# Binding a Ferredoxin Subunit, One Mutation at a Time

The target is the ferredoxin subunit of a non-heme iron oxygenase from Pseudomonadota, a kind of protein that relays electrons.

Target sequence: MVETAVLCPVADIPEGEIRAEFLPNGTVIALYKVDGDIYATEDTCTHGAASLSEDGTLKGKVVECSWHNGCFDITTGEACASPCSEALRTYPVKIVGGIINVEYEGS

The starting design is a helical minibinder of 92 residues: SESRRIIREAAEEMRELYEEYREELAKAIGESKEAYEEVSRRYRREFLAIVKRAAAQLPPEDRETLIEYAKIFYRLMRKERKAFERLRRELQ

This is the structural model for those sequences.
Amino acid sequence: MVETAVLCPVADIPEGEIRAEFLPNGTVIALYKVDGDIYATEDTCTHGAASLSEDGTLKGKVVECSWHNGCFDITTGEACASPCSEALRTYPVKIVGGIINVEYEGS
Amino acid sequence: SESRRIIREAAEEMRELYEEYREELAKAIGESKEAYEEVSRRYRREFLAIVKRAAAQLPPEDRETLIEYAKIFYRLMRKERKAFERLRRELQ
């Protein structure tokens, strides 16, 4: 069942910041602000299990994991360089009244 | 209530895990960068498992309080990790 999480104001996220947010089911996601748009992926890097919000560096729409040099497109979740091969899960984002909403599979 | 019991037990598990985390980070800082990173990854995984298991036992309307506790302890774990990272860099 697809559910909606109401998270935080867009204004709370500085441009280029990676912010961790909890979904109601206990999952942690990473929010990214790039050119005023908000994107969401799972926070746990699929390559080395590091936290992207803690250890990631955002360069354009590509997030790099500092521990194992994993690299992902934040819009599709696709790994963009070896050694990473497993894609990140992404989450649809909608802005409702200036508040970030994310769609996710309830469990 | 049942929900309050579930949340209280999860919060206690989070607190206990946080105390273990602090001890294990302190031990790992004197060993290697790899040991330190492994402790960080292991305890993050275990922490999130506590939150997910508790969320699964709660009706949706009661999960907000659990998530509030989770945010508090998650922030504490992040702060602890950063403090040890700073110390490690200064000792190099």

The site on the target includes strands bearing F22 and V28, the loop between them around N25, further loops carrying D43 and W67, and the acidic helical pair E54 and D55. The binder faces it with its second and third helices.

All structures and outcomes here are computed, with none measured. Each round makes one mutation in the reference, the best design so far, and is judged against it.

## Round 1: R81K

Binder R81, in the third helix, forms salt bridges with target E54 and D55 and packs against target W67. With lysine, predicted affinity is about the same. Both bridges survive, and the contact with W67 gives way to one from binder K33. Either positive side chain seems to suit this acidic patch. The starting design remains the reference.

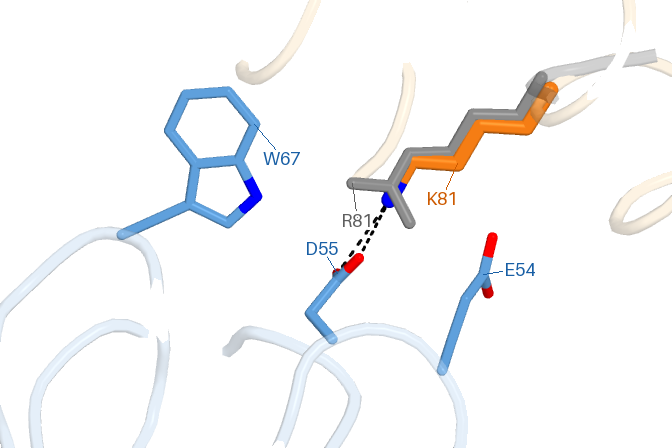
R81K beside target E54, D55 and W67, with the old side chain gray, the new one orange and target residues blue. In every panel, a dashed line is a polar contact in that particular model; the description keeps to bonds found in a majority of the models.

## Round 2: R44Q

From the second helix, binder R44 makes a salt bridge to target D43, hydrogen-bonds to T44 and packs on S51. Glutamine lowers predicted affinity and is not kept. It only grazes these residues and target A49, probably because a shorter, neutral side chain lacks the reach and charge to engage them.

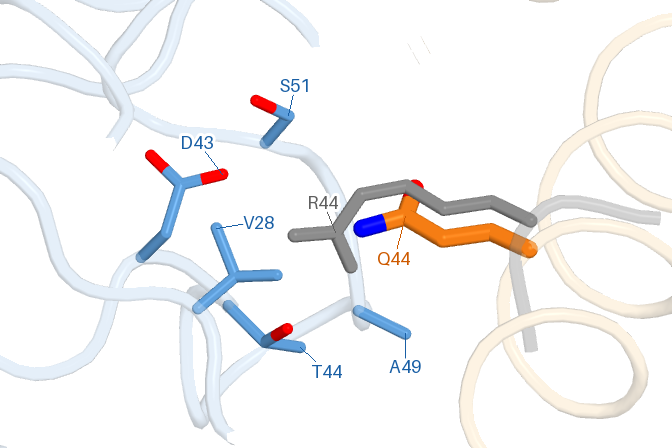
R44Q with target V28, D43, T44, A49 and S51.

## Round 3: I67Y

Binder I67, in the third helix, rests against the ring of target F22. Predicted affinity is much lower with tyrosine, and the mutation is dropped. The variant has no reliable docked arrangement, so new contacts cannot be read. Plausibly, a long, rigid ring does not fit where the compact isoleucine does.

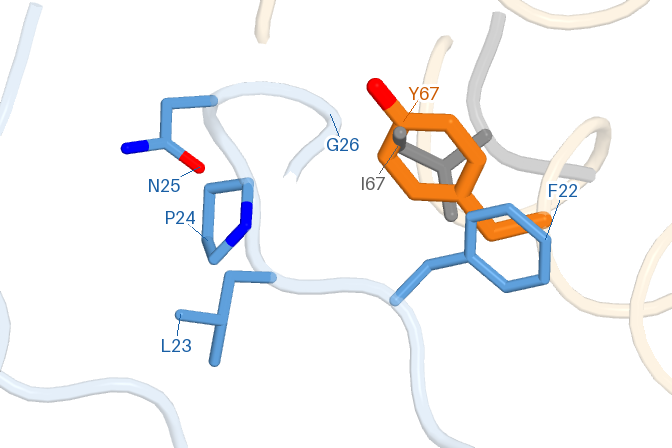
I67Y with target F22, L23, P24, N25 and G26.

## Round 4: Y74L

Further along that helix, binder Y74 also packs on target F22. Leucine gives a lower predicted affinity, so tyrosine stays. L74 still meets F22, but binder K52 loses target T27 and binder R78 loses its salt bridge to target E54. The broad aromatic ring may help seat both helices in a way leucine cannot.

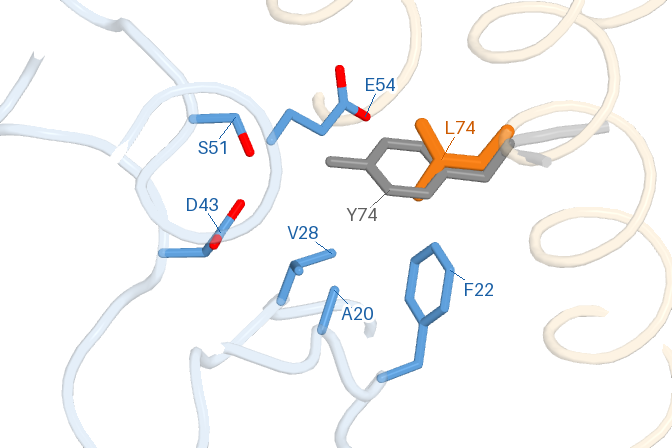
Y74L with target A20, F22, V28, D43, S51 and E54.

## Round 5: R78E

Binder R78, in the third helix, lies against target E54 and pairs with its charge. Reversing the charge leaves predicted affinity lower, and the reference stands. E78 still touches E54, but the salt bridges to it from both binder positions 78 and 81 are gone. New contacts from binder Y74 and K82 evidently do not offset the likely repulsion between neighboring carboxylates.

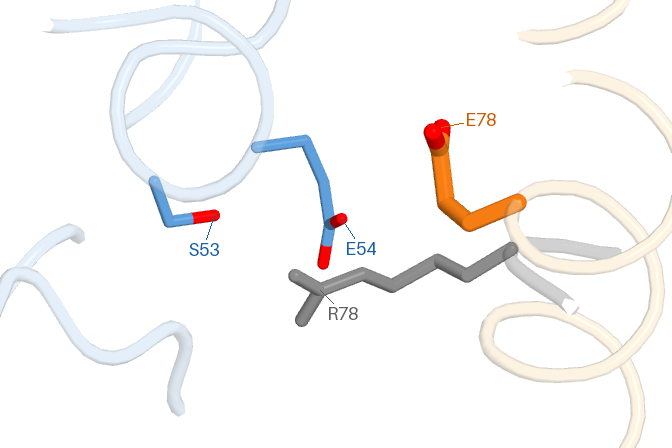
R78E with target S53 and E54.

## Round 6: A70K

The methyl group of binder A70, in the third helix, packs on target F22. With lysine, predicted affinity falls sharply, and the variant is set aside. The binder shifts as K70 reaches target V28, D43, S51 and S53, while binder R44 loses its bonds to target D43 and T44. The long side chain appears to displace the existing fit, despite making a salt bridge of its own to D43.

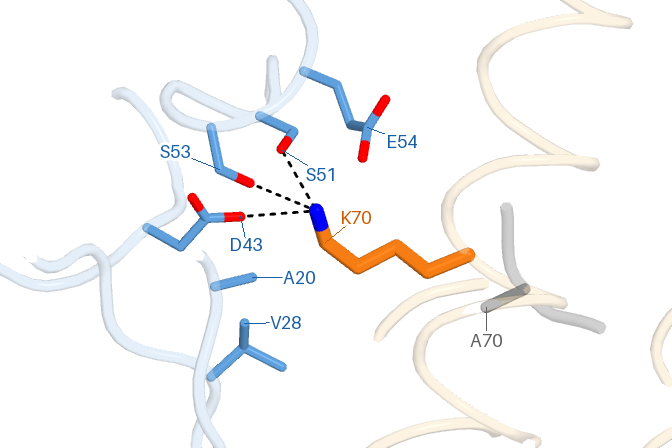
A70K, with the old binder laid onto the new pose, near target A20, V28, D43, S51, S53 and E54.

## Round 7: S40I

Binder S40 is a small polar residue of the second helix, touching target W67. Isoleucine raises predicted affinity, and this variant becomes the reference. I40 packs on the same tryptophan, and its larger nonpolar surface is probably a better partner for the indole ring. Binder R41 also gains a hydrogen bond to the backbone of target G48, and binder E85 no longer sits close to the like charge of target D55.

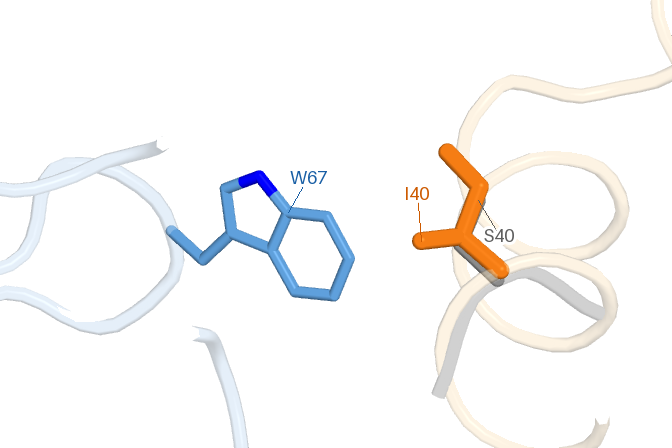
S40I with target W67.

## Round 8: A55W

Binder A55, in the second helix, sits against loop residue N25 of the target. Predicted affinity is far lower with tryptophan, which is discarded. W55 keeps that contact and hydrogen-bonds to the backbone of target P24, but binder K52 loses target G26, and binder R41 loses target G48 and A49. Losses so far along the helix suggest that the bulky ring props it away from the surface.

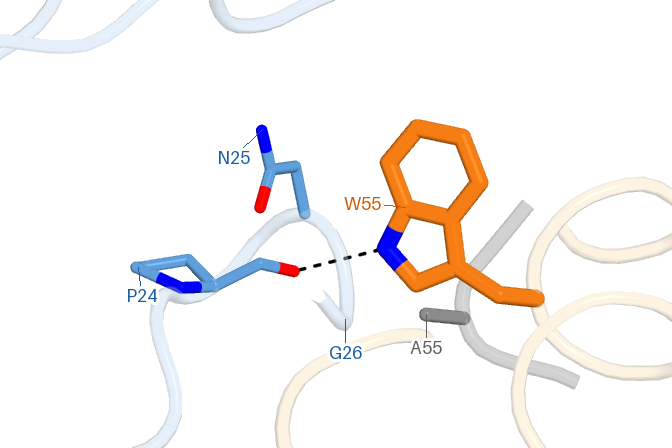
A55W with target P24, N25 and G26.

## Round 9: P60K

Binder P60, in the third helix, has no consistent contact with the target. Lysine leaves predicted affinity essentially unchanged and is not adopted. K60 forms a salt bridge with target E3, but an ion pair at the edge of an interface may gain little over contact with water.

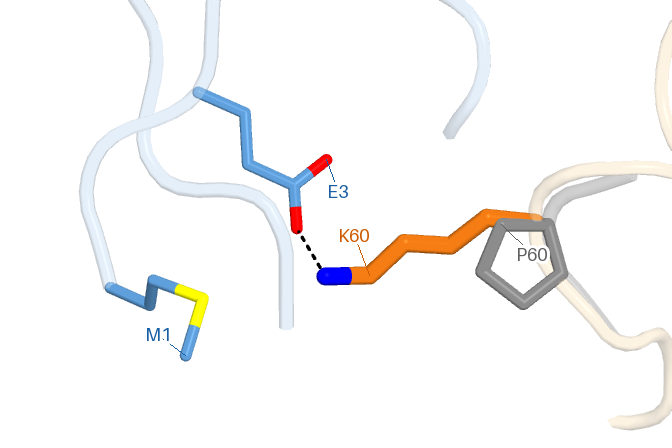
P60K with target M1 and E3.

## Round 10: R81K

This mutation returns in the design carrying I40, where binder R81 bridges to target E54 and D55. Again predicted affinity holds level, and arginine stays. Lysine keeps both bridges, supporting the idea that charge is what counts here. Binder E85 comes near target D55 again and binder R41 loses its bond to target G48, so neither detail seems to explain the earlier gain from isoleucine.

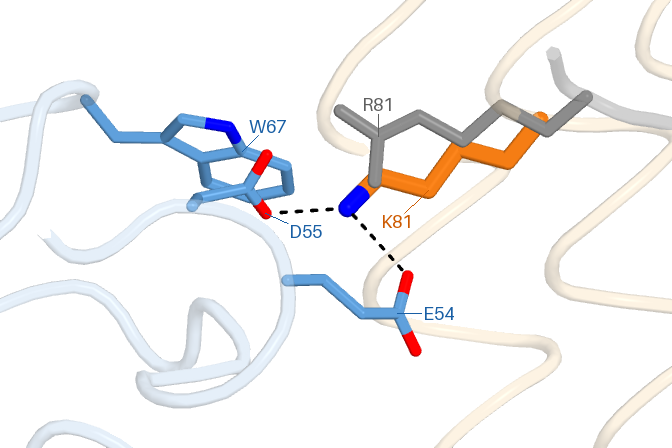
R81K with target E54, D55 and W67.

## Round 11: A55Q

Glutamine now replaces binder A55, the alanine against target N25. The result is a much lower predicted affinity, and alanine is retained. Q55 hydrogen-bonds to the backbone of target P24 but does not pack on N25, and binder K52 loses both target G26 and T27. Since a flexible polar residue fares as poorly as tryptophan, limited space is the likely common cause.

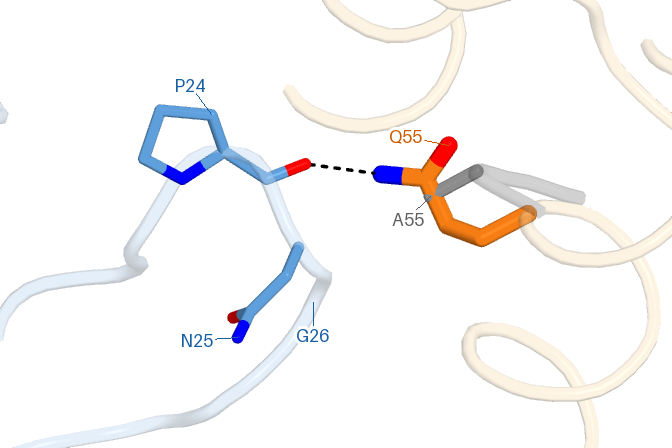
A55Q with target P24, N25 and G26.

## Round 12: R41N

Binder R41, in the second helix, hydrogen-bonds to the backbone of target G48 and packs on A49 and W67. Predicted affinity is little changed by asparagine, and the reference stays. N41 merely brushes target G48, A49 and A50, while binder R44 trades its salt bridge with target D43 for a hydrogen bond to the A49 backbone. Either the lost contacts are worth little or this rearrangement compensates.

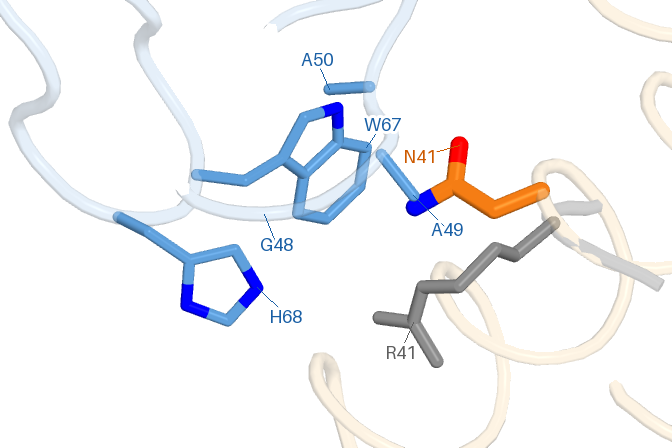
R41N with target G48, A49, A50, W67 and H68.

## Round 13: E37R

Binder E37 packs on target W67, about a helical turn from binder I40. With arginine, predicted affinity is higher, and the reference now carries both S40I and E37R. R37 keeps the packing and adds a hydrogen bond to the backbone of W67. Arginine can donate to a carbonyl, as glutamate ordinarily cannot, and its positive charge may also suit the aromatic ring and the generally acidic target.

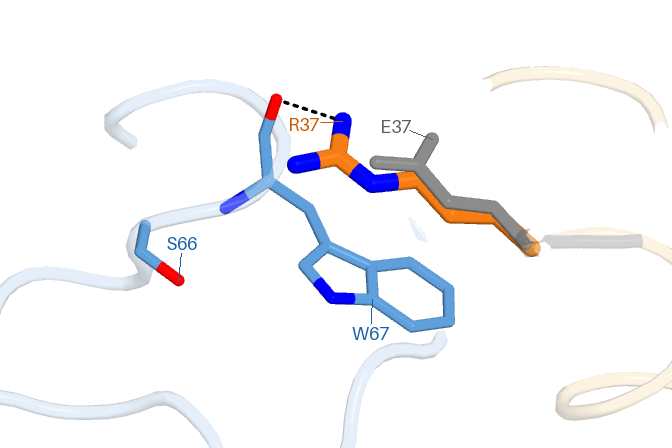
E37R with target S66 and W67.

## Round 14: K82R

Binder K82, in the third helix, makes no lasting contact with the target. Arginine brings no clear change in predicted affinity and is not carried forward. R82 forms a salt bridge and a backbone hydrogen bond with target E54, and binder K71 pairs with target E21. E54 already has positive neighbors, which may leave little to gain from another.

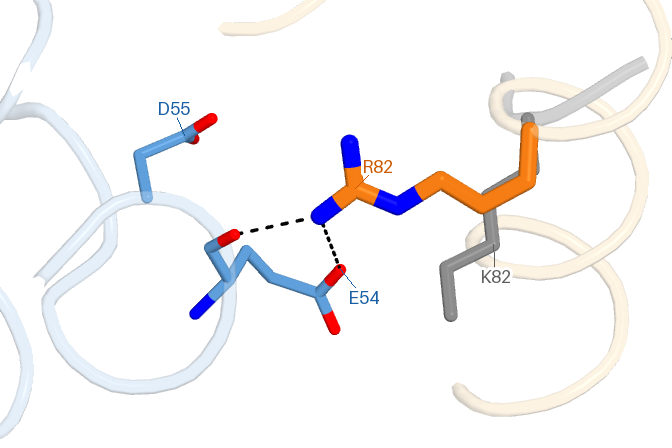
K82R with target E54 and D55.

## Round 15: A55L

Leucine is next to take the place of binder A55 against target N25. Predicted affinity is lower, so the reference keeps alanine. L55 still packs on N25, while binder K52 loses target T27. The penalty is milder than with tryptophan or glutamine, but all of them are larger than alanine, which points to crowding whatever the chemistry.

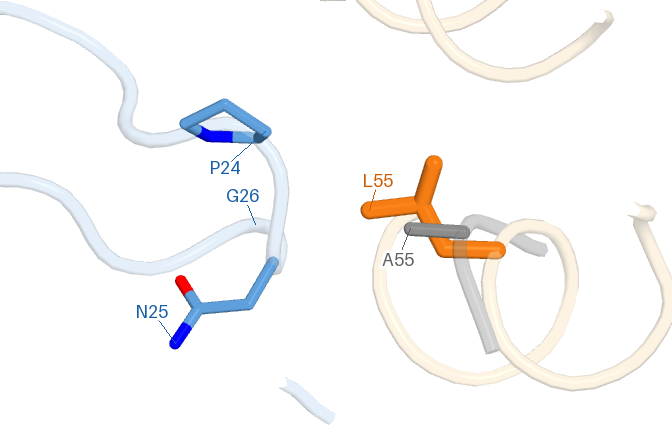
A55L with target P24, N25 and G26.

## Round 16: E80I

Binder E80 lies in the third helix without a steady partner on the target. Predicted affinity stays about where it was with isoleucine, which is not kept. I80 finds no partner either, and added nonpolar surface presumably helps only where it has something to cover.

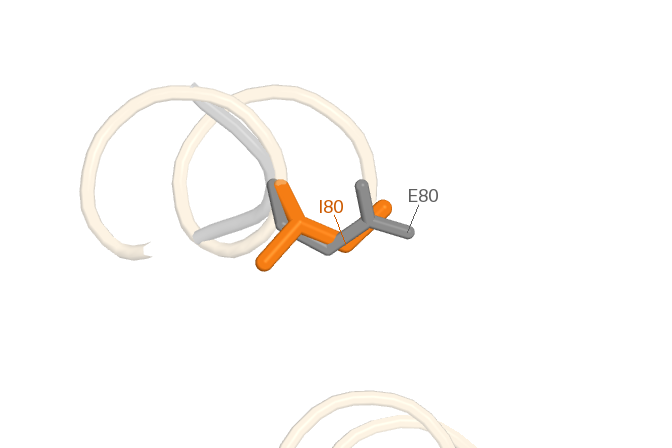
E80I, with no target residue close enough to be drawn.

## Round 17: A70K

Lysine is tried again at binder A70, which packs on target F22, now alongside R37 and I40. Predicted affinity is once more far lower, and the mutation is rejected. This time no dependable pose emerges. The result in both backgrounds suggests that the space beside F22 cannot take a long, charged side chain.

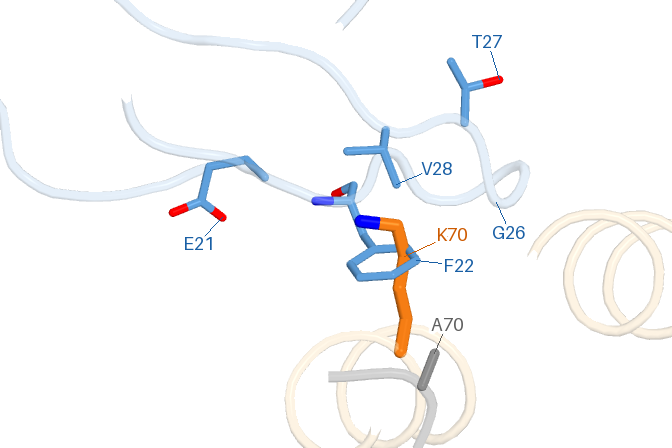
A70K, with the variant laid onto the earlier design's pose, near target E21, F22, G26, T27 and V28.

## Round 18: R63Q

Binder R63, in the third helix, packs on target P24. Glutamine yields a similar predicted affinity, leaving the reference as it is. Q63 also packs on the proline, so this contact probably relies on the side chain's methylene groups and has little need of its charge.

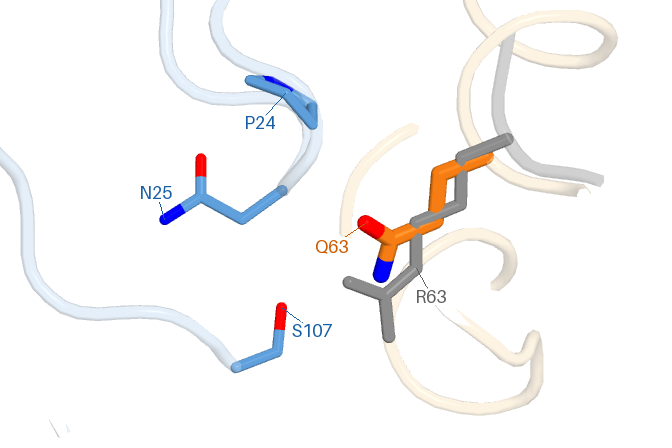
R63Q with target P24, N25 and S107.

## Round 19: K52Q

Binder K52, in the second helix, lies across target G26 and T27. With glutamine, predicted affinity is effectively the same, and lysine stays. Q52 gives up T27 but packs on G26 and hydrogen-bonds to its backbone. This tolerance suggests that K52's lost contacts in earlier rounds may signal a disturbed fit more than cause the penalty.

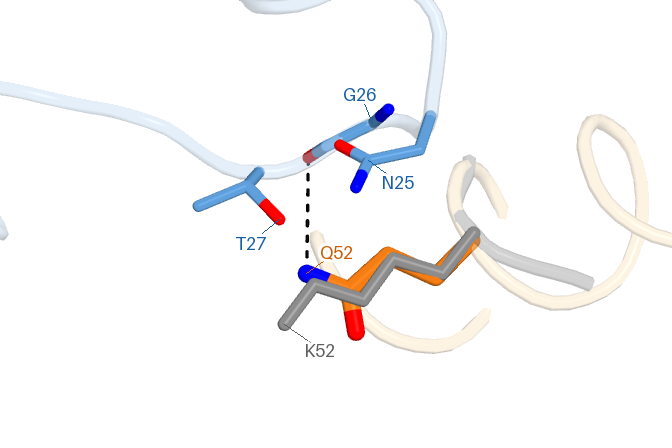
K52Q with target N25, G26 and T27.

## The final design

The best design overall differs from the start by S40I and E37R. Its predicted affinity is higher, and its interface is modelled with confidence.

Final sequence: SESRRIIREAAEEMRELYEEYREELAKAIGESKEAYREVIRRYRREFLAIVKRAAAQLPPEDRETLIEYAKIFYRLMRKERKAFERLRRELQ

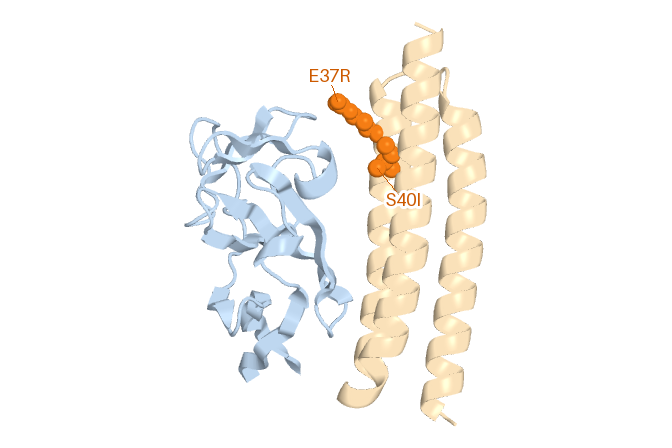
The final complex, with the target pale blue, the binder pale orange and the side chains that differ from the start as orange spheres.

## What this target wants from a binder

The predictions favor a close nonpolar fit around target F22, supplied by binder L48, I67, A70 and Y74 and flanked by K71. They prefer isoleucine to tyrosine at binder position 67, alanine to lysine at 70, and tyrosine to leucine at 74. Binder position 55, against target N25, does best as a small alanine.

Both predicted gains lie at target W67, which favors a nonpolar isoleucine at binder position 40 and a hydrogen-bonding arginine at 37. The target's acidic residues favor positive partners: binder R44 near D43, binder R78 near E54, and arginine or lysine at binder position 81 for E54 and D55.

The changes to avoid, on these predictions, are added bulk at binder positions 55, 67 and 70, a shorter neutral residue at 44, and a negative charge at 78. Binder positions 41, 52, 60, 63, 80 and 82 tolerate the substitutions tried, but extra salt bridges at the rim bring no clear gain in predicted affinity.